# Fitting a minibinder to a hemerythrin domain protein

Our target was a hemerythrin domain-containing protein from Actinomadura: MEAPDRLLAMNAAHAAFRRDLDRLATAAGRADLADPRRRAALLAGWRTFKTQMRKHHQGEDDHIWPRLRERLSGSENALSVLAEMDAEHARLDTLLKAVDDTLETPGQNGVTGGSAPAGRAEVEGAVRELHEALSAHLGHEERDALPLIGMALSDAEWDDVMDAIRASADLAFVAEYLPWLADGATGEELERIETIVPPPFRAVYRQEWRPDYARTDRW

Our starting design was a 66-residue minibinder: MSELEKKVDKLNEKYIKKSRQKLKIEEKAEDKGRELSAEDRRKIAKLEKEIAELERQMNEIYKIYQ

This is the structural model for those sequences.
């Protein structure tokens, strides 16, 4: 390995968000969302994605961005980037709510019901807007915000931030998080993702969390 | 670290056993195309309490590593 993998969890989460956005777009475009099994699968995937994205942004907002603001308080450019991250997270929360409204109550503005062509167009439109905004946000964050971590924090300080983020999540969250990251990942990536949890829990992940996650159809 | 690893291993063995017992009950009802009986619901509720306690104990160990 030619470089330290300080951003393993960050990059794995961003890859998982991009993966799920594509799956969401595909699932939302299916002709028969009225089929209970297809709808249940779409909603299961959506609820996991929503949970993971909100927790991810909460970790950044509560633990990463404040430390960067503190260390980079003399840099107007850094503070401006971090303010943009705040604004983008707020907009994404609004877009998540819009998608959620279309999926949980399709066709609410239409008195005719949720399976009409206009209902599907509303789902697809909300999904498209979220897809575009989140994709742009991930790219912006990767280009302009994530490099600030290496500029401002030593390896030890970054380890402390990551420990605080991990401590903010209980094991029940981790039990879904780790398989969610690994869904669709390759062999090398799978092995690297396991290192996100301490060694005693890697066997728990392989033997219980990952098989349990796979029993629910998502998307 | 060695003692915590042994404790997690023991907790995980029990966790897997209880989880598989619960799954077996659920799969039997699904295979027969019917809802869970009242007896099955009581068995599952007991297993869920036991699983939750095992999860709580593993979570305490997980937080030591943080």
């Amino acid at each position: 390995m030619e470089a330290p993998d300080r951003l393993l969890a960050m990059n794995a989460a961003h890859a998982a968000f991009r993966r799920d956005l594509d799956r969401l777009a595909t699932a939302a475009g299916r002709a028969d969302l009225a089929d209970p099994r297809r709808r249940a699968a779409l909603l299961a995937g959506w609820r996991t994605f929503k949970t993971q994205m909100r927790k991810h942004h909460q970790g950044e907002d509560d633990h990463i961005w404040p430390r960067l603001r503190e260390r980079l308080s003399g840099s107007e450019n850094a503070l401006s980037v971090l303010a943009e991250m705040d604004a983008e997270h707020a907009r994404l929360d609004t877009l998540l709510k819009a998608v959620d409204d279309t999926l949980e109550t399709p066709g609410q503005n239409g008195v005719t019901g949720g399976s009409a062509p206009a209902g599907r167009a509303e789902v697809e439109g909300a999904v498209r807007e979220l897809h575009e905004a989140l994709s742009a946000h991930l790219g912006h964050e990767e280009r302009d915000a994530l490099p600030l971590i290496g500029m401002a924090l030593s390896d030890a300080e970054w380890d402390d931030v990551m420990d605080a983020i991990r401590a903010s999540a209980d094991l029940a969250f981790v039990a879904e998080y780790l398989p969610w990251l690994a869904d669709g990942a390759t062999g090398e990536e799978l092995e690297r993702i396991e290192t996100i949890v301490p060694p005693p829990f890697r066997a728990v992940y392989r033997q219980e969390w990952r098989p349990d996650y796979a029993r629910t159809d998502r998307w | 670290m060695s003692e915590l690893e042994k404790k997690v291993d023991k907790l995980n063995e029990k966790y897997i056993k209880k989880s598989r017992q619960k799954l077996k009950i659920e799969e039997k009802a699904e295979d027969k195309g019917r809802e869970l009986s009242a007896e099955d619901r009581r068995k599952i509720a007991k297993l869920e309490k036991e699983i939750a306690e095992l999860e709580r104990q593993m979570n305490e160990i997980y937080k030591i590593y943080q």

The site was a greasy patch formed by the target's Leu171, Val174, Pro198, Pro200, Phe201 and Val204, with polar neighbors including Arg166, Gln207 and Glu208. Two binder helices lay against it. Every structure and binding effect you will hear about was computed, and none was measured in a laboratory.

## 1. Val8 to Tyr

We introduced Val8 to Tyr in the first helix, and what we got was a decline in predicted binding. Valine had rested on the target's Pro200 and Phe201; tyrosine left Pro200 and reached Leu171. The binder's Asn12 traded its contacts with Val204 and Gln207 for a hydrogen bond to Glu208, so the larger ring probably disturbed the helix's seating.

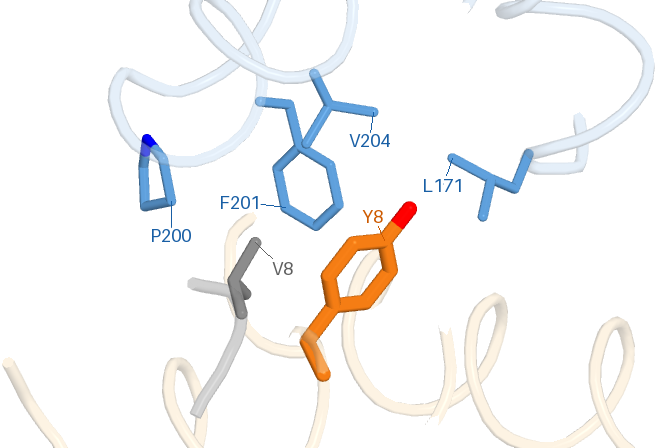
Val8 to Tyr beside target Leu171, Pro200, Phe201 and Val204, with the old side chain gray, the new one orange and the target's residues blue. Dashes in these pictures mark polar contacts in a single prediction; some don't hold up in repeat predictions, and the text doesn't count them.

## 2. Glu5 to Lys, Asn12 to Arg

The status of Glu5 to Lys with Asn12 to Arg was a sharp fall in predicted affinity. In the first helix, Glu5 had leaned on the target's Pro200, while Asn12 touched Val204 and hydrogen-bonded to Gln207. The variant had no reliable docked position. Arginine may have been too long for that space, but either mutation could have been responsible.

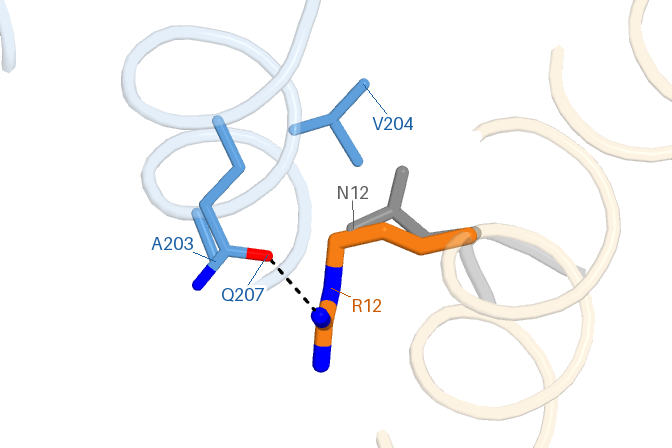
Asn12 to Arg beside target Ala203, Val204 and Gln207.

## 3. Tyr65 to Lys, Gln66 to Gly

With Tyr65 to Lys and Gln66 to Gly installed at the C-terminal end, the binder was predicted to be inferior. Tyrosine had covered the target's Pro198 and Pro200; lysine instead met Asp163 and formed a salt bridge with Asp160. Glycine gave up glutamine's packing against Arg166 and Ala167. The new charge pair apparently could not repay those losses.

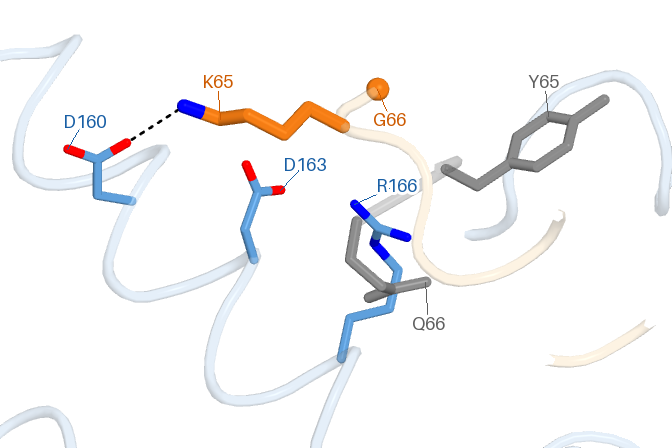
Tyr65 to Lys and Gln66 to Gly near target Asp160, Asp163 and Arg166, with the old binder laid onto the new pose.

## 4. Glu5 to Met, Tyr62 to Glu

Introducing Glu5 to Met and Tyr62 to Glu brought a steep decline in predicted binding, and no trustworthy pose emerged. Glu5 had touched only the target's Pro200, but Tyr62, in the second helix, had nestled among Leu171, Val174, Pro198 and Phe201. Burying a carboxylate there would be costly, making glutamate the likelier culprit, though it was not tested alone.

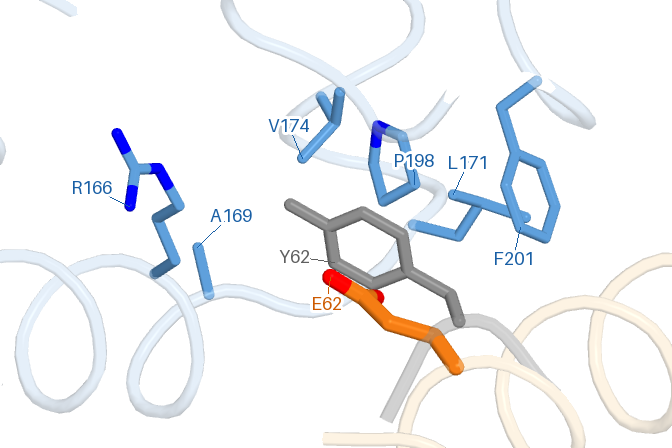
Tyr62 to Glu, laid onto the earlier pose, among target Arg166, Ala169, Leu171, Val174, Pro198 and Phe201.

## 5. Asp9 to Glu, Lys63 to Met

For Asp9 to Glu with Lys63 to Met, the verdict was improved predicted affinity, and this became the working design. Position 9, in the first helix, made no lasting contact either way. In the second helix, lysine had only grazed the target's Ala167, whereas methionine settled against it, and the binder's Tyr65 gained Phe201. An uncharged chain plausibly suited alanine's methyl group, although the credit belonged to the pair.

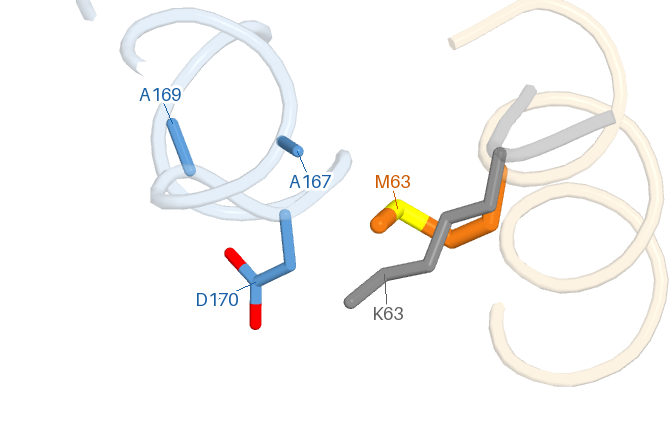
Lys63 to Met beside target Ala167, Ala169 and Asp170.

## 6. Tyr62 to Phe, Gln66 to Arg

Once Tyr62 to Phe and Gln66 to Arg were installed, the modelled binder was far inferior. Phenylalanine kept tyrosine's hydrophobic partners. The terminal arginine went beyond glutamine's light touch, lying against the target's Arg166 and hydrogen-bonding to its backbone, while the binder's Tyr65 lost Phe201. The missing hydroxyl or the neighboring positive charges might have mattered, but the contacts hardly explained so large a drop.

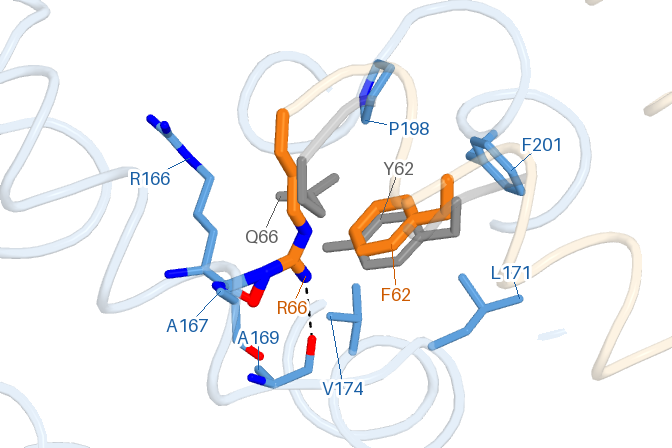
Tyr62 to Phe and Gln66 to Arg among target Arg166, Ala167, Ala169, Leu171, Val174, Pro198 and Phe201.

## 7. Tyr15 to Phe

We introduced Tyr15 to Phe, midway along the first helix, and predicted binding declined. Both rings lay against the target's Glu208. Elsewhere, though, the binder's Ile16 lost Gln207, Leu23 lost Arg215 and Tyr65 lost Phe201. Removing one hydroxyl seemed to loosen the wider fit, for no obvious local reason.

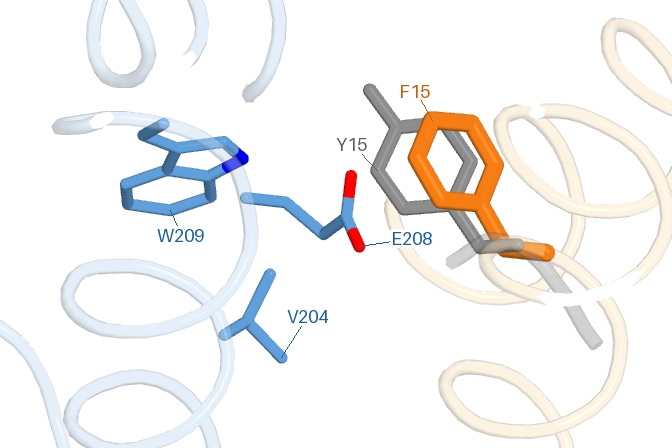
Tyr15 to Phe beside target Val204, Glu208 and Trp209.

## 8. Tyr15 to Leu

The status of Tyr15 to Leu was predicted affinity roughly retained, and the working design kept tyrosine. Leucine still met the target's Glu208, and the binder's Met58 gained Leu171, Phe201 and Val204. So neither ring nor hydroxyl appeared essential here, perhaps because methionine could make up the difference.

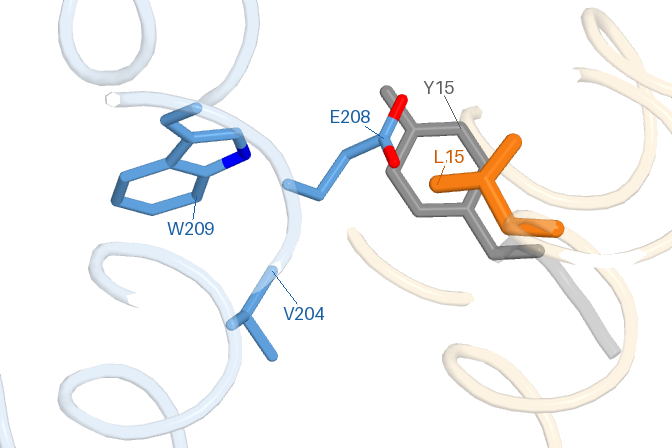
Tyr15 to Leu beside target Val204, Glu208 and Trp209.

## 9. Glu5 to Asn, Glu55 to Asp

With Glu5 to Asn and Glu55 to Asp in place, the prediction was for an inferior binder. Asparagine preserved the contact with the target's Pro200. In the second helix, Glu55 had brushed Leu171, but aspartate sat near Glu208, where like charges may have repelled. The binder's Leu23 and Met63 also came away from the target.

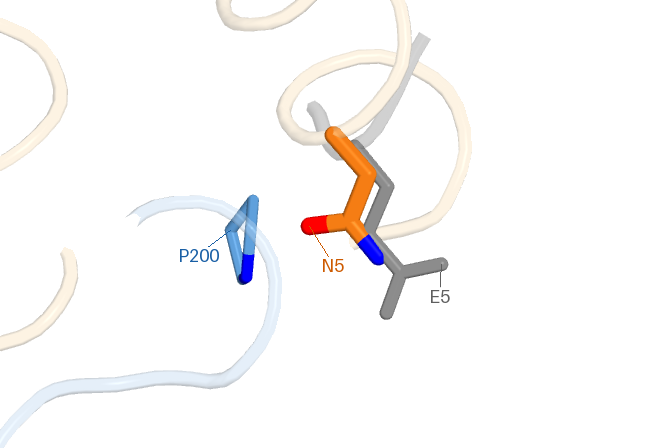
Glu5 to Asn beside target Pro200.

## 10. Val8 to Tyr, Asn12 to Val

Bringing in Val8 to Tyr together with Asn12 to Val gave us a large decline in predicted binding. This time tyrosine stayed on the target's Pro200 and Phe201. Valine at 12 kept Val204 but could not hydrogen-bond to Gln207, and the binder's Ile61 and Tyr62 lost Phe201 and Pro198, respectively. Crowding and a lost polar contact may have compounded each other.

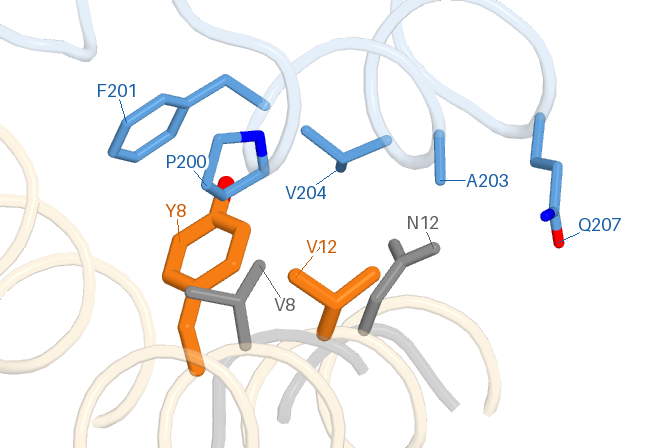
Val8 to Tyr and Asn12 to Val beside target Pro200, Phe201, Ala203, Val204 and Gln207.

## 11. Ile16 to Gln, Ser19 to Tyr

For Ile16 to Gln with Ser19 to Tyr, computed affinity was greatly diminished. On successive turns of the first helix, isoleucine had pressed against the target's Gln207 and serine had skimmed Glu208. The variant could not be placed with confidence, so we could not tell whether lost hydrophobic packing or added bulk was at fault.

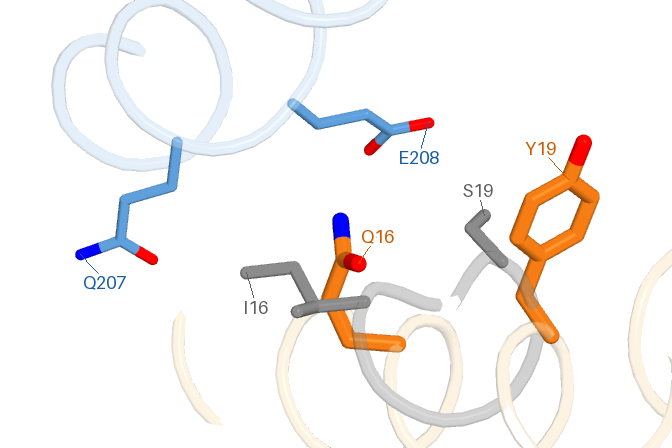
Ile16 to Gln and Ser19 to Tyr beside target Gln207 and Glu208.

## 12. Tyr15 to Trp, Tyr62 to Met

With Tyr15 to Trp and Tyr62 to Met installed, the binder came out inferior in the prediction. The pose shifted, and tryptophan left the target's Glu208 for Leu171, Ala172 and Ala175. Methionine kept Pro198 and Phe201 but exchanged Leu171 and Val174 for Arg166. New contacts near the binder's N-terminus apparently did not offset losing Gln207 and Arg215.

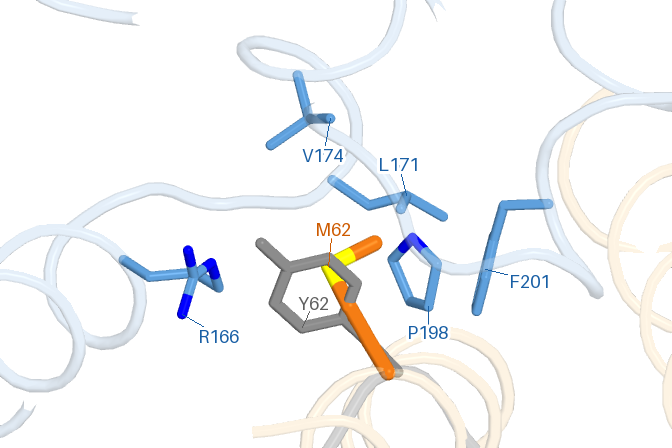
Tyr62 to Met among target Arg166, Leu171, Val174, Pro198 and Phe201, with the old binder laid onto the new pose.

## 13. Glu55 to Asp

We introduced Glu55 to Asp by itself and got a decline in predicted binding. Both side chains only brushed the target's Leu171, so the contacts offered no explanation. Aspartate generally favors helices less than glutamate does, which might have contributed both here and in variant 9.

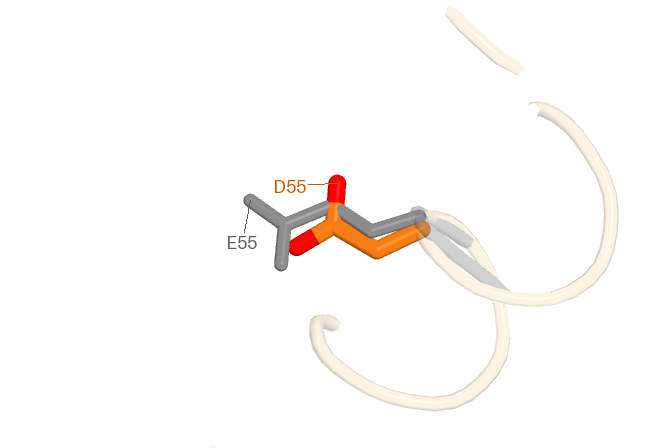
Glu55 to Asp, with no target residue close enough to be drawn.

## 14. Val8 to Ala

The status of Val8 to Ala was improved predicted affinity, and it joined the working design. Alanine kept the target's Pro200 and released Phe201. The binder's Asn12 moved its hydrogen bond from Gln207 to the backbone of Pro200, while Ile16 gained Val204 and Ser19 settled on Glu208. A smaller side chain probably let the helix sit closer, which would also fit tyrosine's poor showing.

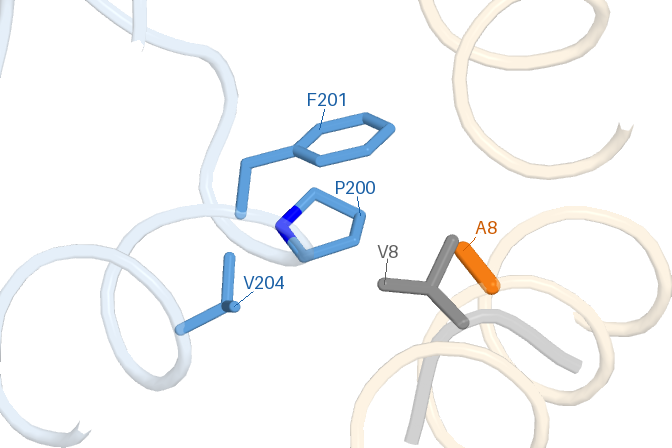
Val8 to Ala beside target Pro200, Phe201 and Val204.

## 15. Tyr15 to Val

Carrying Tyr15 to Val, the binder was expected to be much inferior. Tyrosine by now touched the target's Val204 as well as Glu208; valine scarcely reached Glu208. The contacts just gained by the binder's Asn12, Ile16 and Ser19 vanished, although Met58 picked up Phe201 and Val204. Valine was probably too short, and its branching near the backbone suits helices less than leucine's shape does.

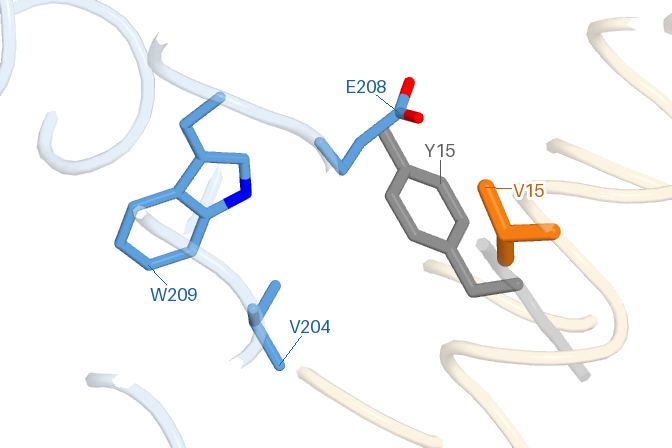
Tyr15 to Val beside target Val204, Glu208 and Trp209.

## 16. Met58 to Phe, Gln66 to Glu

Introducing Met58 to Phe and Gln66 to Glu produced a large decline in predicted binding. Methionine, in the second helix, had rested on the target's Leu171; phenylalanine also reached Asp170, Val174 and Phe201, but in a different pose. Glutamate lost glutamine's contact with Arg166 despite its complementary charge. The rigid ring may have displaced the binder, though neither mutation was isolated.

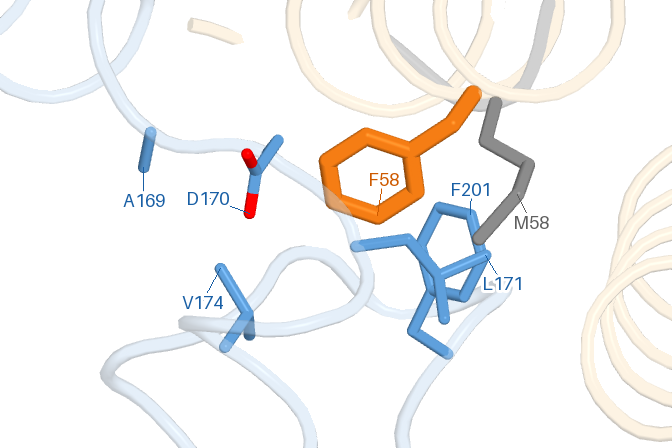
Met58 to Phe among target Ala169, Asp170, Leu171, Val174 and Phe201, with the old binder laid onto the new pose.

## 17. Glu5 to Asp, Ser19 to Lys

For Glu5 to Asp with Ser19 to Lys, predicted affinity improved, and both mutations were kept. Aspartate stayed on the target's Pro200. Lysine lay against Glu208, as serine had, and added a salt bridge. The binder's Met58 gained Val204 while Ile61 lost Phe201. The charge pair was the most plausible benefit, but the mutations were only tested together.

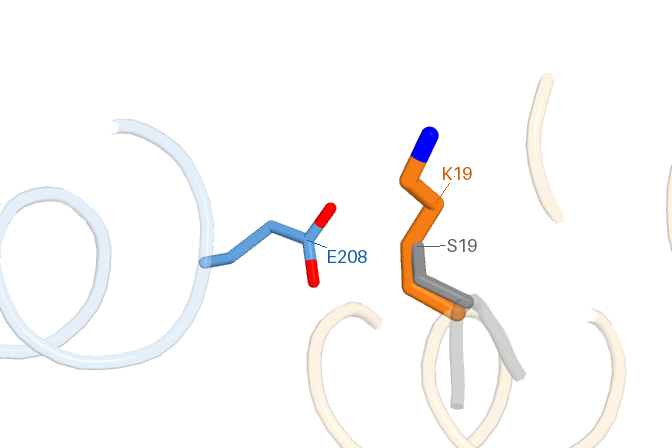
Ser19 to Lys beside target Glu208.

## What this target wants

The best design overall carried Glu5 to Asp, Val8 to Ala, Asp9 to Glu, Ser19 to Lys and Lys63 to Met. It had a confidently modelled interface and was predicted to bind far better than the start.

Its sequence was: MSELDKKAEKLNEKYIKKKRQKLKIEEKAEDKGRELSAEDRRKIAKLEKEIAELERQMNEIYMIYQ

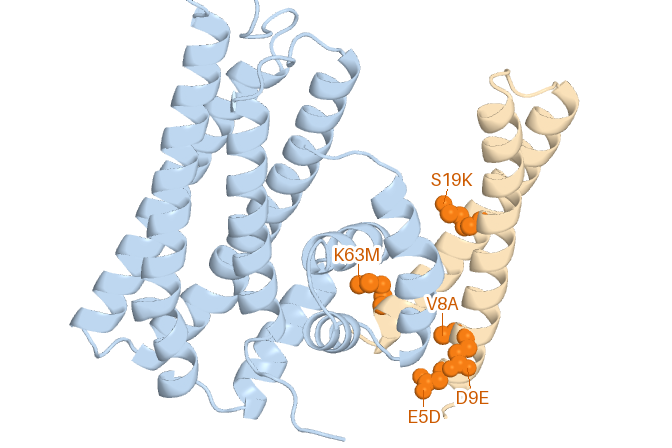
The whole final complex, with the target pale blue, the binder pale orange and side chains that differ from the start as orange spheres.

So what did the predictions favor? On the second helix, they favored broad, uncharged side chains over the greasy patch: Tyr62 among the target's Leu171, Val174, Pro198 and Phe201, and Tyr65 across Pro198, Pro200 and Phe201. Flexible methionines at 58 and 63 covered Leu171, Val204 and Ala167, while the binder's Asn59 hydrogen-bonded to the backbone of Leu171.

On the first helix, they favored a small residue at 8 against the target's Pro200, a compact hydrogen-bonding residue at 12, and enough reach at 15, from tyrosine or leucine. The binder's Ile16 packed against Val204 and Gln207, and its positively charged Lys19 paired with Glu208.

They disfavored bulk at 8, valine or phenylalanine at 15, and aspartate at 55. Every variant replacing Asn12, Tyr62, Tyr65 or Gln66 also fared worse, though always with a second mutation present. Throughout, extra contacts at one residue were a poor guide to predicted binding; the seating of both helices seemed to matter more.